Scientist: The target is the ascorbate-specific PTS system EIIA component from Psittacicella. Its site combines a methionine-rich helical surface, neighbouring loops and the C-terminal tail.

Target sequence: MSVNLKDSLLQNNSIRLKQKVATWQEAVKLGTDILEANGTITPDYYQAILKCEAEHGPYFHLCPGLAMPHARPEDGVKVNSFALVTLEEPVALSDGSLVDVFITLAGADNNSHMNALMQIMSTIEDEESDDGVDLERLRSCSSVEDVIKVIDTYVVTTEE

Starting nanobody: EVQLVESGGGLVQPGGSLRLSCAASGRDDSVIIMAWFRQAPGQEREFVAGIISRSGSTLYADSVRGRFTNSRDNSKNTLYLQMNSLRAEDTAVYYCAAYVVKRKKDNQTYVKVSYWGQGTLVTVSS

Here is the predicted structure of the unmutated complex.
């Protein structure tokens, strides 16, 4: 079962832009707190992300500036959902990588990772950029409407 | 259009290692993700590892994290899966996949397309 990025962000009111935090753990918690309050995950999910990172390092780092925190469906996912958190100042992951865009995925099945990757990378993929991505599309958003415009411009709905 | 051919499968004892290769031809710059999936007899195809084309970052299924390493050689258009500490439950046909996003000109709609290889069999047995 796939989950639509735009629909989930709107349904869960799970967009927080230009936030100020000191650590990547705090950045992740901002997203998981929203989803927990909405009932799409249990409190175990945030803890599972931390445990997985402690065992495997910053496994959720997708590209410079961008992370997709996630854990297993059995780690407390109740409903497929996303949260988007952007930061005014980047935070360092455990390997020193700087991230200022966090898109939390709570996926209820094994295929949720690929569906999420497709949607997230579609929002920032840019053939004309030197590094093939343009994260400024998300980083520069100052309102929910800005985020929706970006998604509507670049992300086609879930695969047929 | 992308054509994918897997190789490197075989019989290996538990605890052993194998390296799978996926040779891609007809490369399409619209490929945003390449991935490995596997299918054991009587089971559904499951995600193993994905690699983001531009960054090289890899995402792993929980069951293989720490044991498998996804990598690529862009000069040869080849995706690799290094499988270490193999277990009997890793026995499956392993498939390479490439995922693309293409835009149509009329209304900024796009078509998501996936390409699959034919698979390579890995058997982990004593």
């Amino acid at each position: 079962m796939s989950v639509n990025l735009k629909d989930s962000l709107l349904q869960n009111n799970s967009i927080r832009l230009k936030q100020k935090v000191a650590t990547w753990q705090e950045a992740v918690k901002l997203g998981t707190d929203i989803l927990e309050a909405n009932g799409t995950i249990t409190p175990d999910y945030y803890q599972a992300i931390l445990k997985c990172e402690a065992e495997h390092g910053p496994y959720f780092h997708l590209c410079p500036g961008l992370a997709m925190p996630h854990a297993r469906p059995e780690d407390g996912v109740k409903v497929n959902s996303f949260a988007l958190v952007t930061l005014e100042e980047p935070v360092a992951l455990s390997d020193g990588s700087l991230v200022d865009v966090f898109i939390t995925l709570a996926g209820a099945d094994n295929n949720s990772h690929m569906n999420a990757l497709m949607q997230i990378m579609s929002t920032i993929e840019d053939e004309e950029s030197d590094d093939g991505v343009d994260l400024e599309r998300l980083r520069s958003c100052s309102s929910v409407e800005d985020v929706i415009k970006v998604i509507d411009t670049y992300v086609v709905t879930t695969e047929e | 259009e992308v054509q994918l051919v897997e190789s490197g499968g075989g019989l290996v004892q538990p605890g052993g290692s194998l390296r799978l290769s996926c040779a891609a031809s007809g490369r399409d710059d619209s490929v945003i993700i390449m991935a490995w999936f596997r299918q054991a007899p009587g089971q559904e195809r499951e995600f193993v590892a994905g690699i983001i084309s531009r960054s090289g970052s890899t995402l792993y299924a929980d069951s293989v994290r720490g044991r498998f390493t996804n990598s690529r050689d862009n000069s040869k258009n080849t995706l690799y899966l290094q499988m270490n500490s193999l277990r009997a439950e890793d026995t499956a046909v392993y498939y390479c996949a490439a995922y693309v996003v293409k835009r149509k000109k009329d209304n900024q709609t796009y078509v998501k397309v996936s390409y699959w290889g034919q698979g390579t069999l890995v058997t982990v047995s004593s």

Colleague: The structures and binding outcomes are all predictions, with no measurements behind them. Numbering is sequential along each chain, not by an antibody scheme. Mutations are in the binder, and each variant is compared with the parent sequence, the best design so far.

Scientist: What do Y99F and S114E do in CDR3? Y99 lies against target M114 and M118, while S114 has no stable contact.

Colleague: Predicted binding is improved, and both enter the parent sequence. F99 keeps both methionines, E114 makes no steady contact, and the backbone of binder R45 gains a hydrogen bond to target N111. Shedding a hydroxyl may suit this nonpolar patch, though neither mutation is isolated.

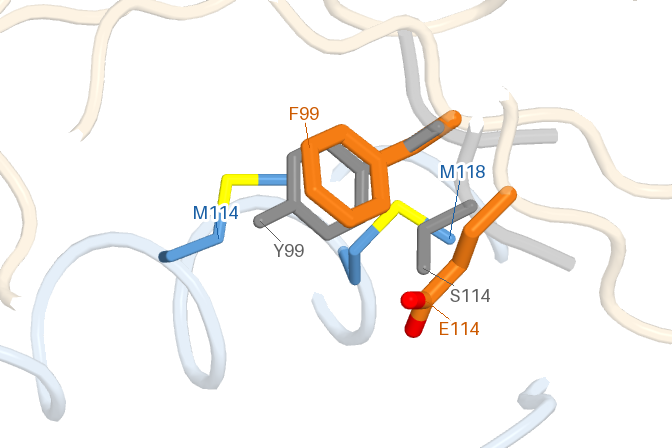
Y99F and S114E with target M114 and M118; old side chains are gray, new ones orange and target residues blue. In every panel, a dashed line is a polar contact in that particular model; the description keeps to bonds found in a majority of the models.

Scientist: And S55L with L59F in CDR2? S55 hydrogen-bonds to the target's L62 backbone and touches C63; L59 meets target L62, H70 and L117.

Colleague: This variant underperforms in silico. L55 reaches target C63, M121 and V133 without the hydrogen bond, and F59 keeps only L117. Larger nonpolar side chains may fit this loop poorly.

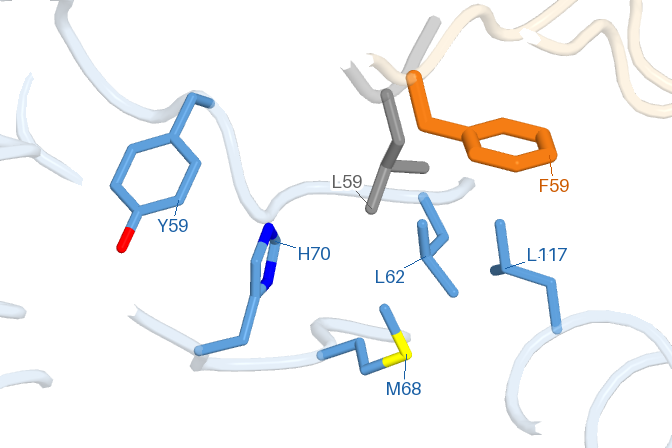
L59F with target L62, H70 and L117.

Scientist: CDR2's R54 forms a salt bridge with target E125 and touches G132 and V133. What about R54K?

Colleague: Predicted binding is essentially unchanged, so the parent keeps arginine. Lysine retains only target G132, suggesting the salt bridge contributes little.

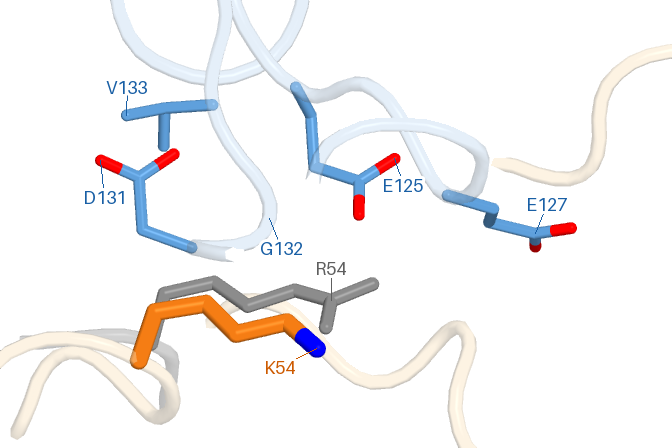
R54K with target E125, G132 and V133.

Scientist: How about I33G with R103Y? CDR1's I33 rests on target M114, L117 and M118; CDR3's R103 has no regular partner.

Colleague: The variant is far less likely to bind, by the model, and has no reliable bound arrangement. Glycine probably removes important hydrophobic packing, although R103Y may contribute.

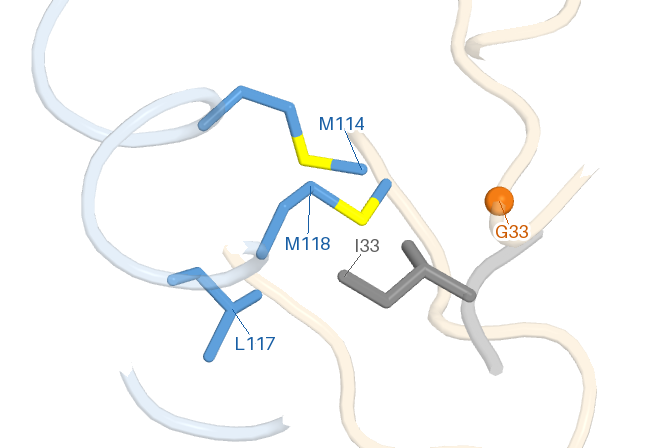
I33G with target M114, L117 and M118.

Scientist: What does L59R alone do, replacing the leucine against target L62, H70 and L117?

Colleague: Predicted affinity falls sharply, and the binder cannot be placed with confidence. A long, charged side chain probably suits this largely nonpolar spot badly.

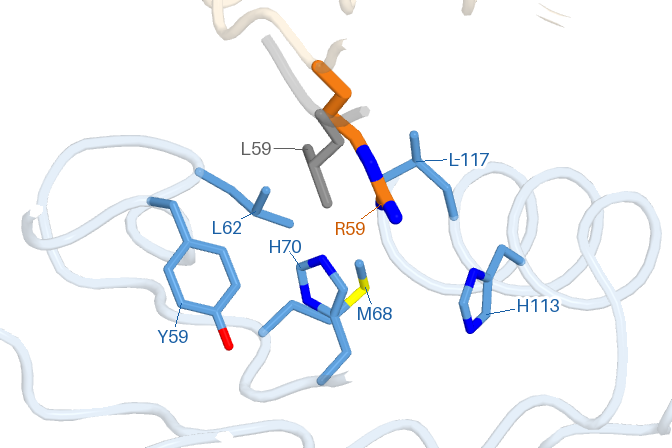
L59R with target L62, H70 and L117.

Scientist: In CDR3, K112 leans on target M118. What happens with K112Q?

Colleague: It is predicted to be helpful and is carried forward. Q112 still touches target M118, which binder I32 now contacts too. A neutral amide may sit more comfortably beside methionine than a charge does.

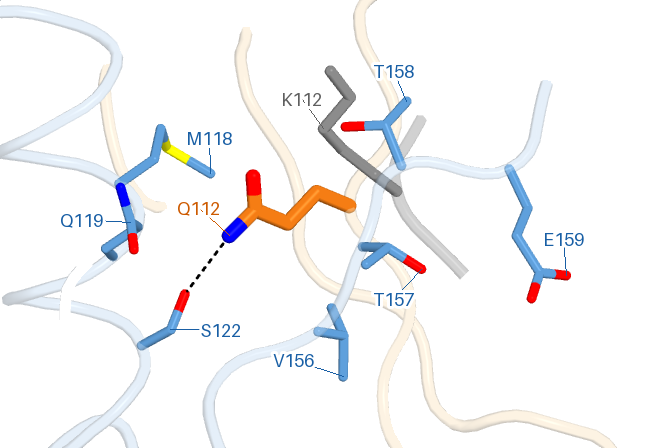
K112Q with target M118, T157 and E159.

Scientist: What about Y110R and V113S in that loop? Y110 touches target Y154 and V156; V113 has no lasting contact.

Colleague: Predicted affinity rises, and the parent sequence takes both. R110 keeps target V156, hydrogen-bonds to the S122 and Y154 backbones, and bonds to T157 through its own backbone. S113 hydrogen-bonds to target E159. Together they plausibly secure the tail.

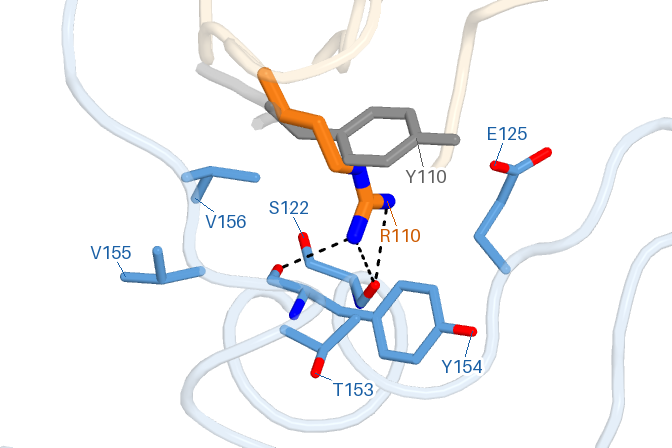
Y110R with target S122, Y154 and V156.

Scientist: And S57D with F99N? CDR2's S57 touches target L62 and hydrogen-bonds to the H61 and L62 backbones; F99 covers target M114 and M118.

Colleague: Predicted binding is greatly reduced, and no dependable complex emerges. Charged aspartate cannot donate serine's hydrogen bond, and asparagine offers methionines little nonpolar surface, so either could be responsible.

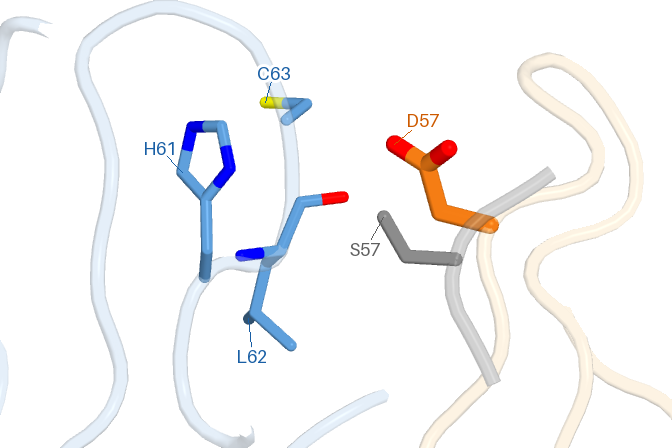
S57D with target H61, L62 and C63.

Scientist: CDR1's I32 contacts target M118, M121 and E125, whereas CDR3's Q108 touches nothing consistently. How do I32K and Q108N fare?

Colleague: The pair is predicted to be harmful. K32 forms salt bridges with target E125 and E127 but leaves both methionines, and binder R54 loses its own bridge. The new charge pairs apparently do not repay the lost packing.

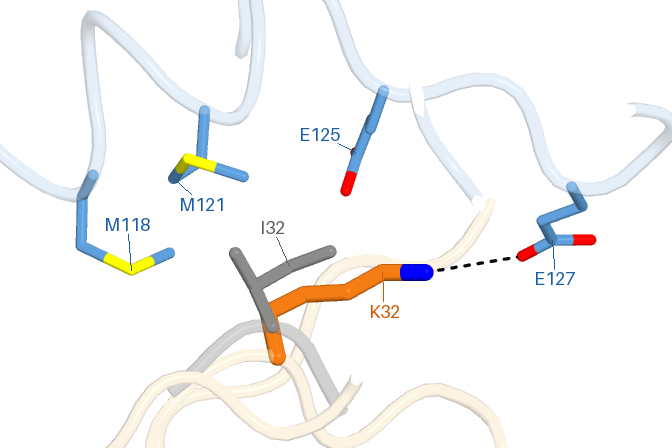
I32K with target M118, M121, E125 and E127.

Scientist: Suppose Q108N comes with V111I, where the valine touches target E159?

Colleague: The combination is predicted to be harmless, but is not adopted. I111 adds target T157, N108 stays unengaged, and binder R54 loses its salt bridge. These shifts may be minor or cancel out.

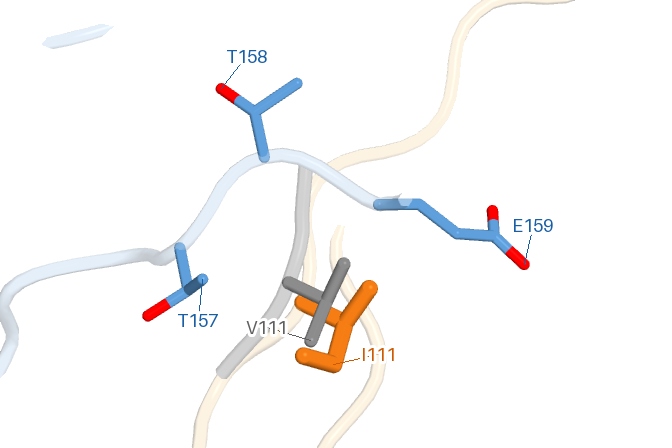
V111I with target T157, T158 and E159.

Scientist: What about I32K with I33V? Between them, these isoleucines cover target M114, L117, M118, M121 and E125.

Colleague: Predicted affinity falls. V33 keeps the same partners, while K32 bridges to target E125 and loses M121. Binder R54 again loses its bridge. Poorer hydrophobic coverage is a plausible cause.

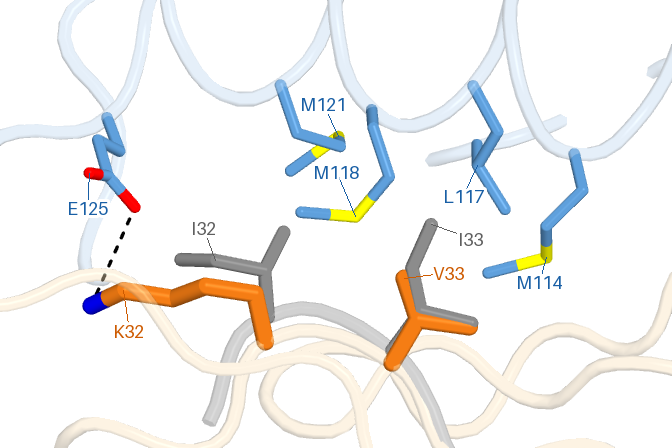
I32K and I33V with target M114, L117, M118, M121 and E125.

Scientist: And I52V with R110Q? CDR2's I52 sits against target L62 and M121; R110 engages target S122, Y154, V156 and T157.

Colleague: This variant underperforms badly in silico. V52 loses target L62. Q110 touches target V156 and bonds to the Y154 and V155 backbones, but loses S122 and T157. Both replacements may be too short.

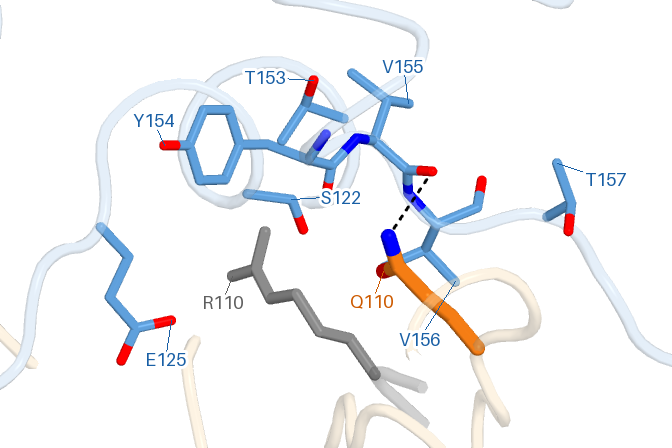
R110Q with target S122, Y154, V155 and T157.

Scientist: What does I32K do alone, given isoleucine's contacts with target M118, M121 and E125?

Colleague: Predicted binding is reduced. Lysine again trades the methionines for salt bridges to target E125 and E127, while binder R54 loses its bridge. This mutation suffices for a loss, suggesting that packing matters more here than charge pairing.

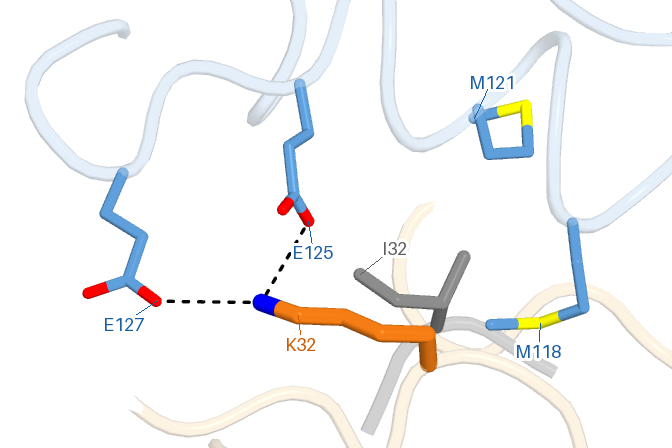
I32K with target M118, M121, E125 and E127.

Scientist: How about F99I with V101Q in CDR3? F99 meets target M114 and M118, and V101 meets target V156.

Colleague: They are predicted to be very harmful. I99 keeps both partners, Q101 moves to target S122, and binder I32 loses its methionine contacts. Losing either the ring or the valine may loosen the surrounding packing.

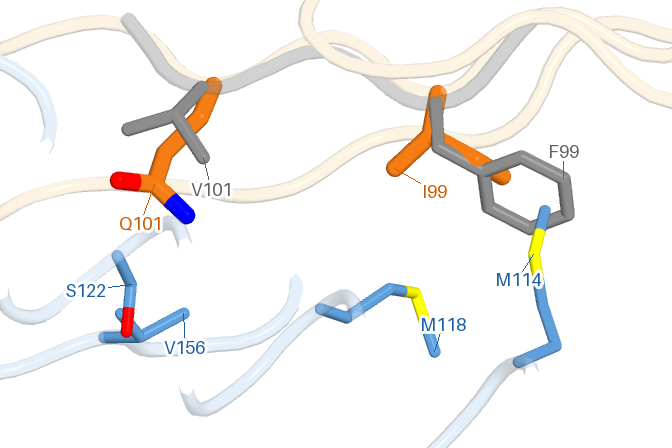
F99I and V101Q with target M114, M118, S122 and V156.

Scientist: What of R54H and R110L? R54 contacts target E125, G132 and V133, while R110 bonds to target S122 and the tail.

Colleague: Predicted affinity falls steeply. H54 touches target D131 and V133, with no salt bridge. L110 makes backbone bonds to the tail but loses the hydrogen bonds to target S122 and Y154. Since R54K is tolerated, R110L seems the likelier cause, though histidine could matter too.

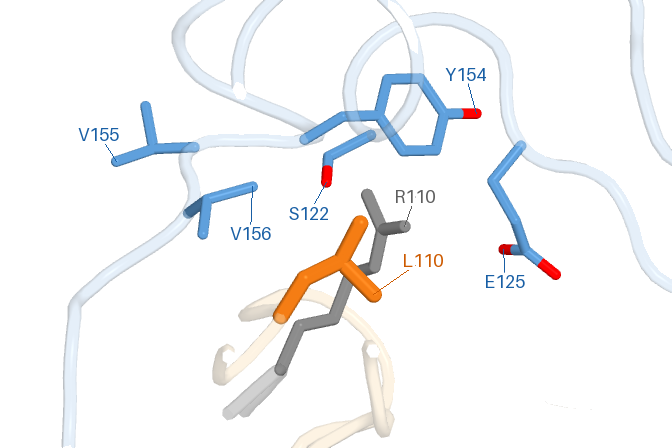
R110L with target S122, Y154 and V156.

Scientist: And Q108N by itself, where glutamine has no steady partner?

Colleague: Predicted binding is about the same, and the parent keeps Q108. Asparagine is equally unengaged, so this position probably lies outside the interface.

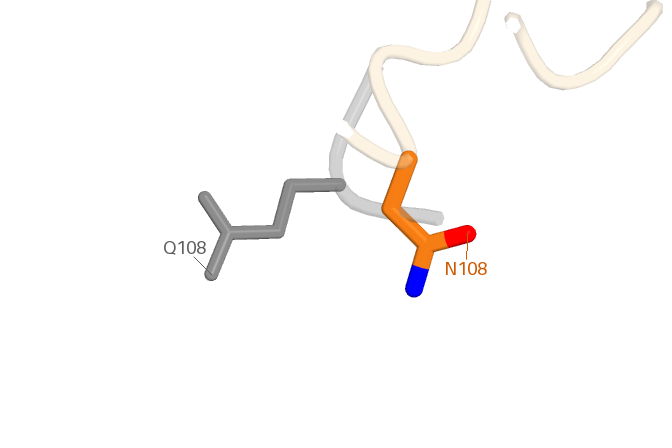
Q108N, with no target residue near enough to draw.

Scientist: What happens with S55I and R110G? S55 contacts target C63 and the L62 backbone; R110 holds target S122 and the tail.

Colleague: By the model, this variant is much less likely to bind. I55 keeps only target C63, and G110 merely grazes target V156 and T157. Binder R103 takes over the bonds to target S122 and Y154, apparently without making up for the losses.

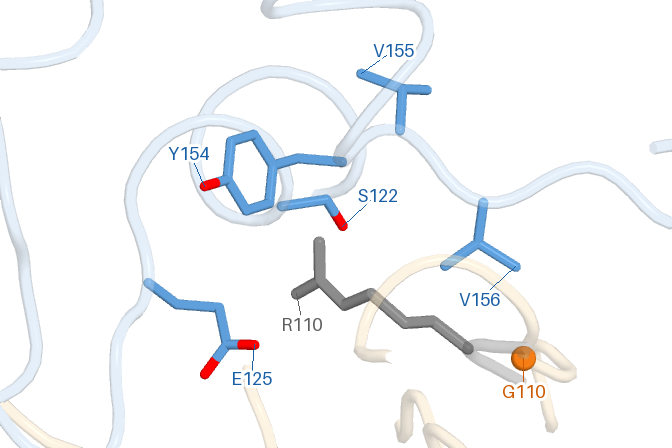
R110G with target S122, Y154 and V156.

Scientist: Which design is best overall?

Colleague: The one carrying Y99F, Y110R, K112Q, V113S and S114E. It far outperforms the start in silico, with a confidently predicted interface.

Final sequence: EVQLVESGGGLVQPGGSLRLSCAASGRDDSVIIMAWFRQAPGQEREFVAGIISRSGSTLYADSVRGRFTNSRDNSKNTLYLQMNSLRAEDTAVYYCAAFVVKRKKDNQTRVQSEYWGQGTLVTVSS

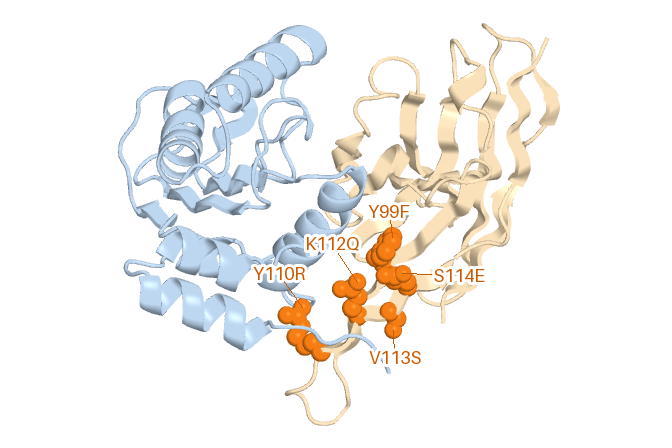
The final complex, with the target pale blue, the binder pale orange and the mutated side chains as orange spheres.

Scientist: So what does this target want from a binder?

Colleague: The predictions favor nonpolar side chains at binder I32, I33, I52, L59 and F99, covering target L62, M114, L117, M118 and M121. They favor small hydrogen-bonding residues at binder S55 and S57, beside the target's L62 backbone. Along the tail, they favor binder R110 reaching backbone groups, neutral Q112, and S113 bonding to target E159.

They disfavor positive charge at binder positions 32 and 59, even where it creates salt bridges. Paired mutations also caution against removing the side chain at 33, or replacing the ring at 99, the serines at 55 and 57 or the arginine at 110. Conservative changes at 54, 108 and 111 appear tolerated, with no predicted gain.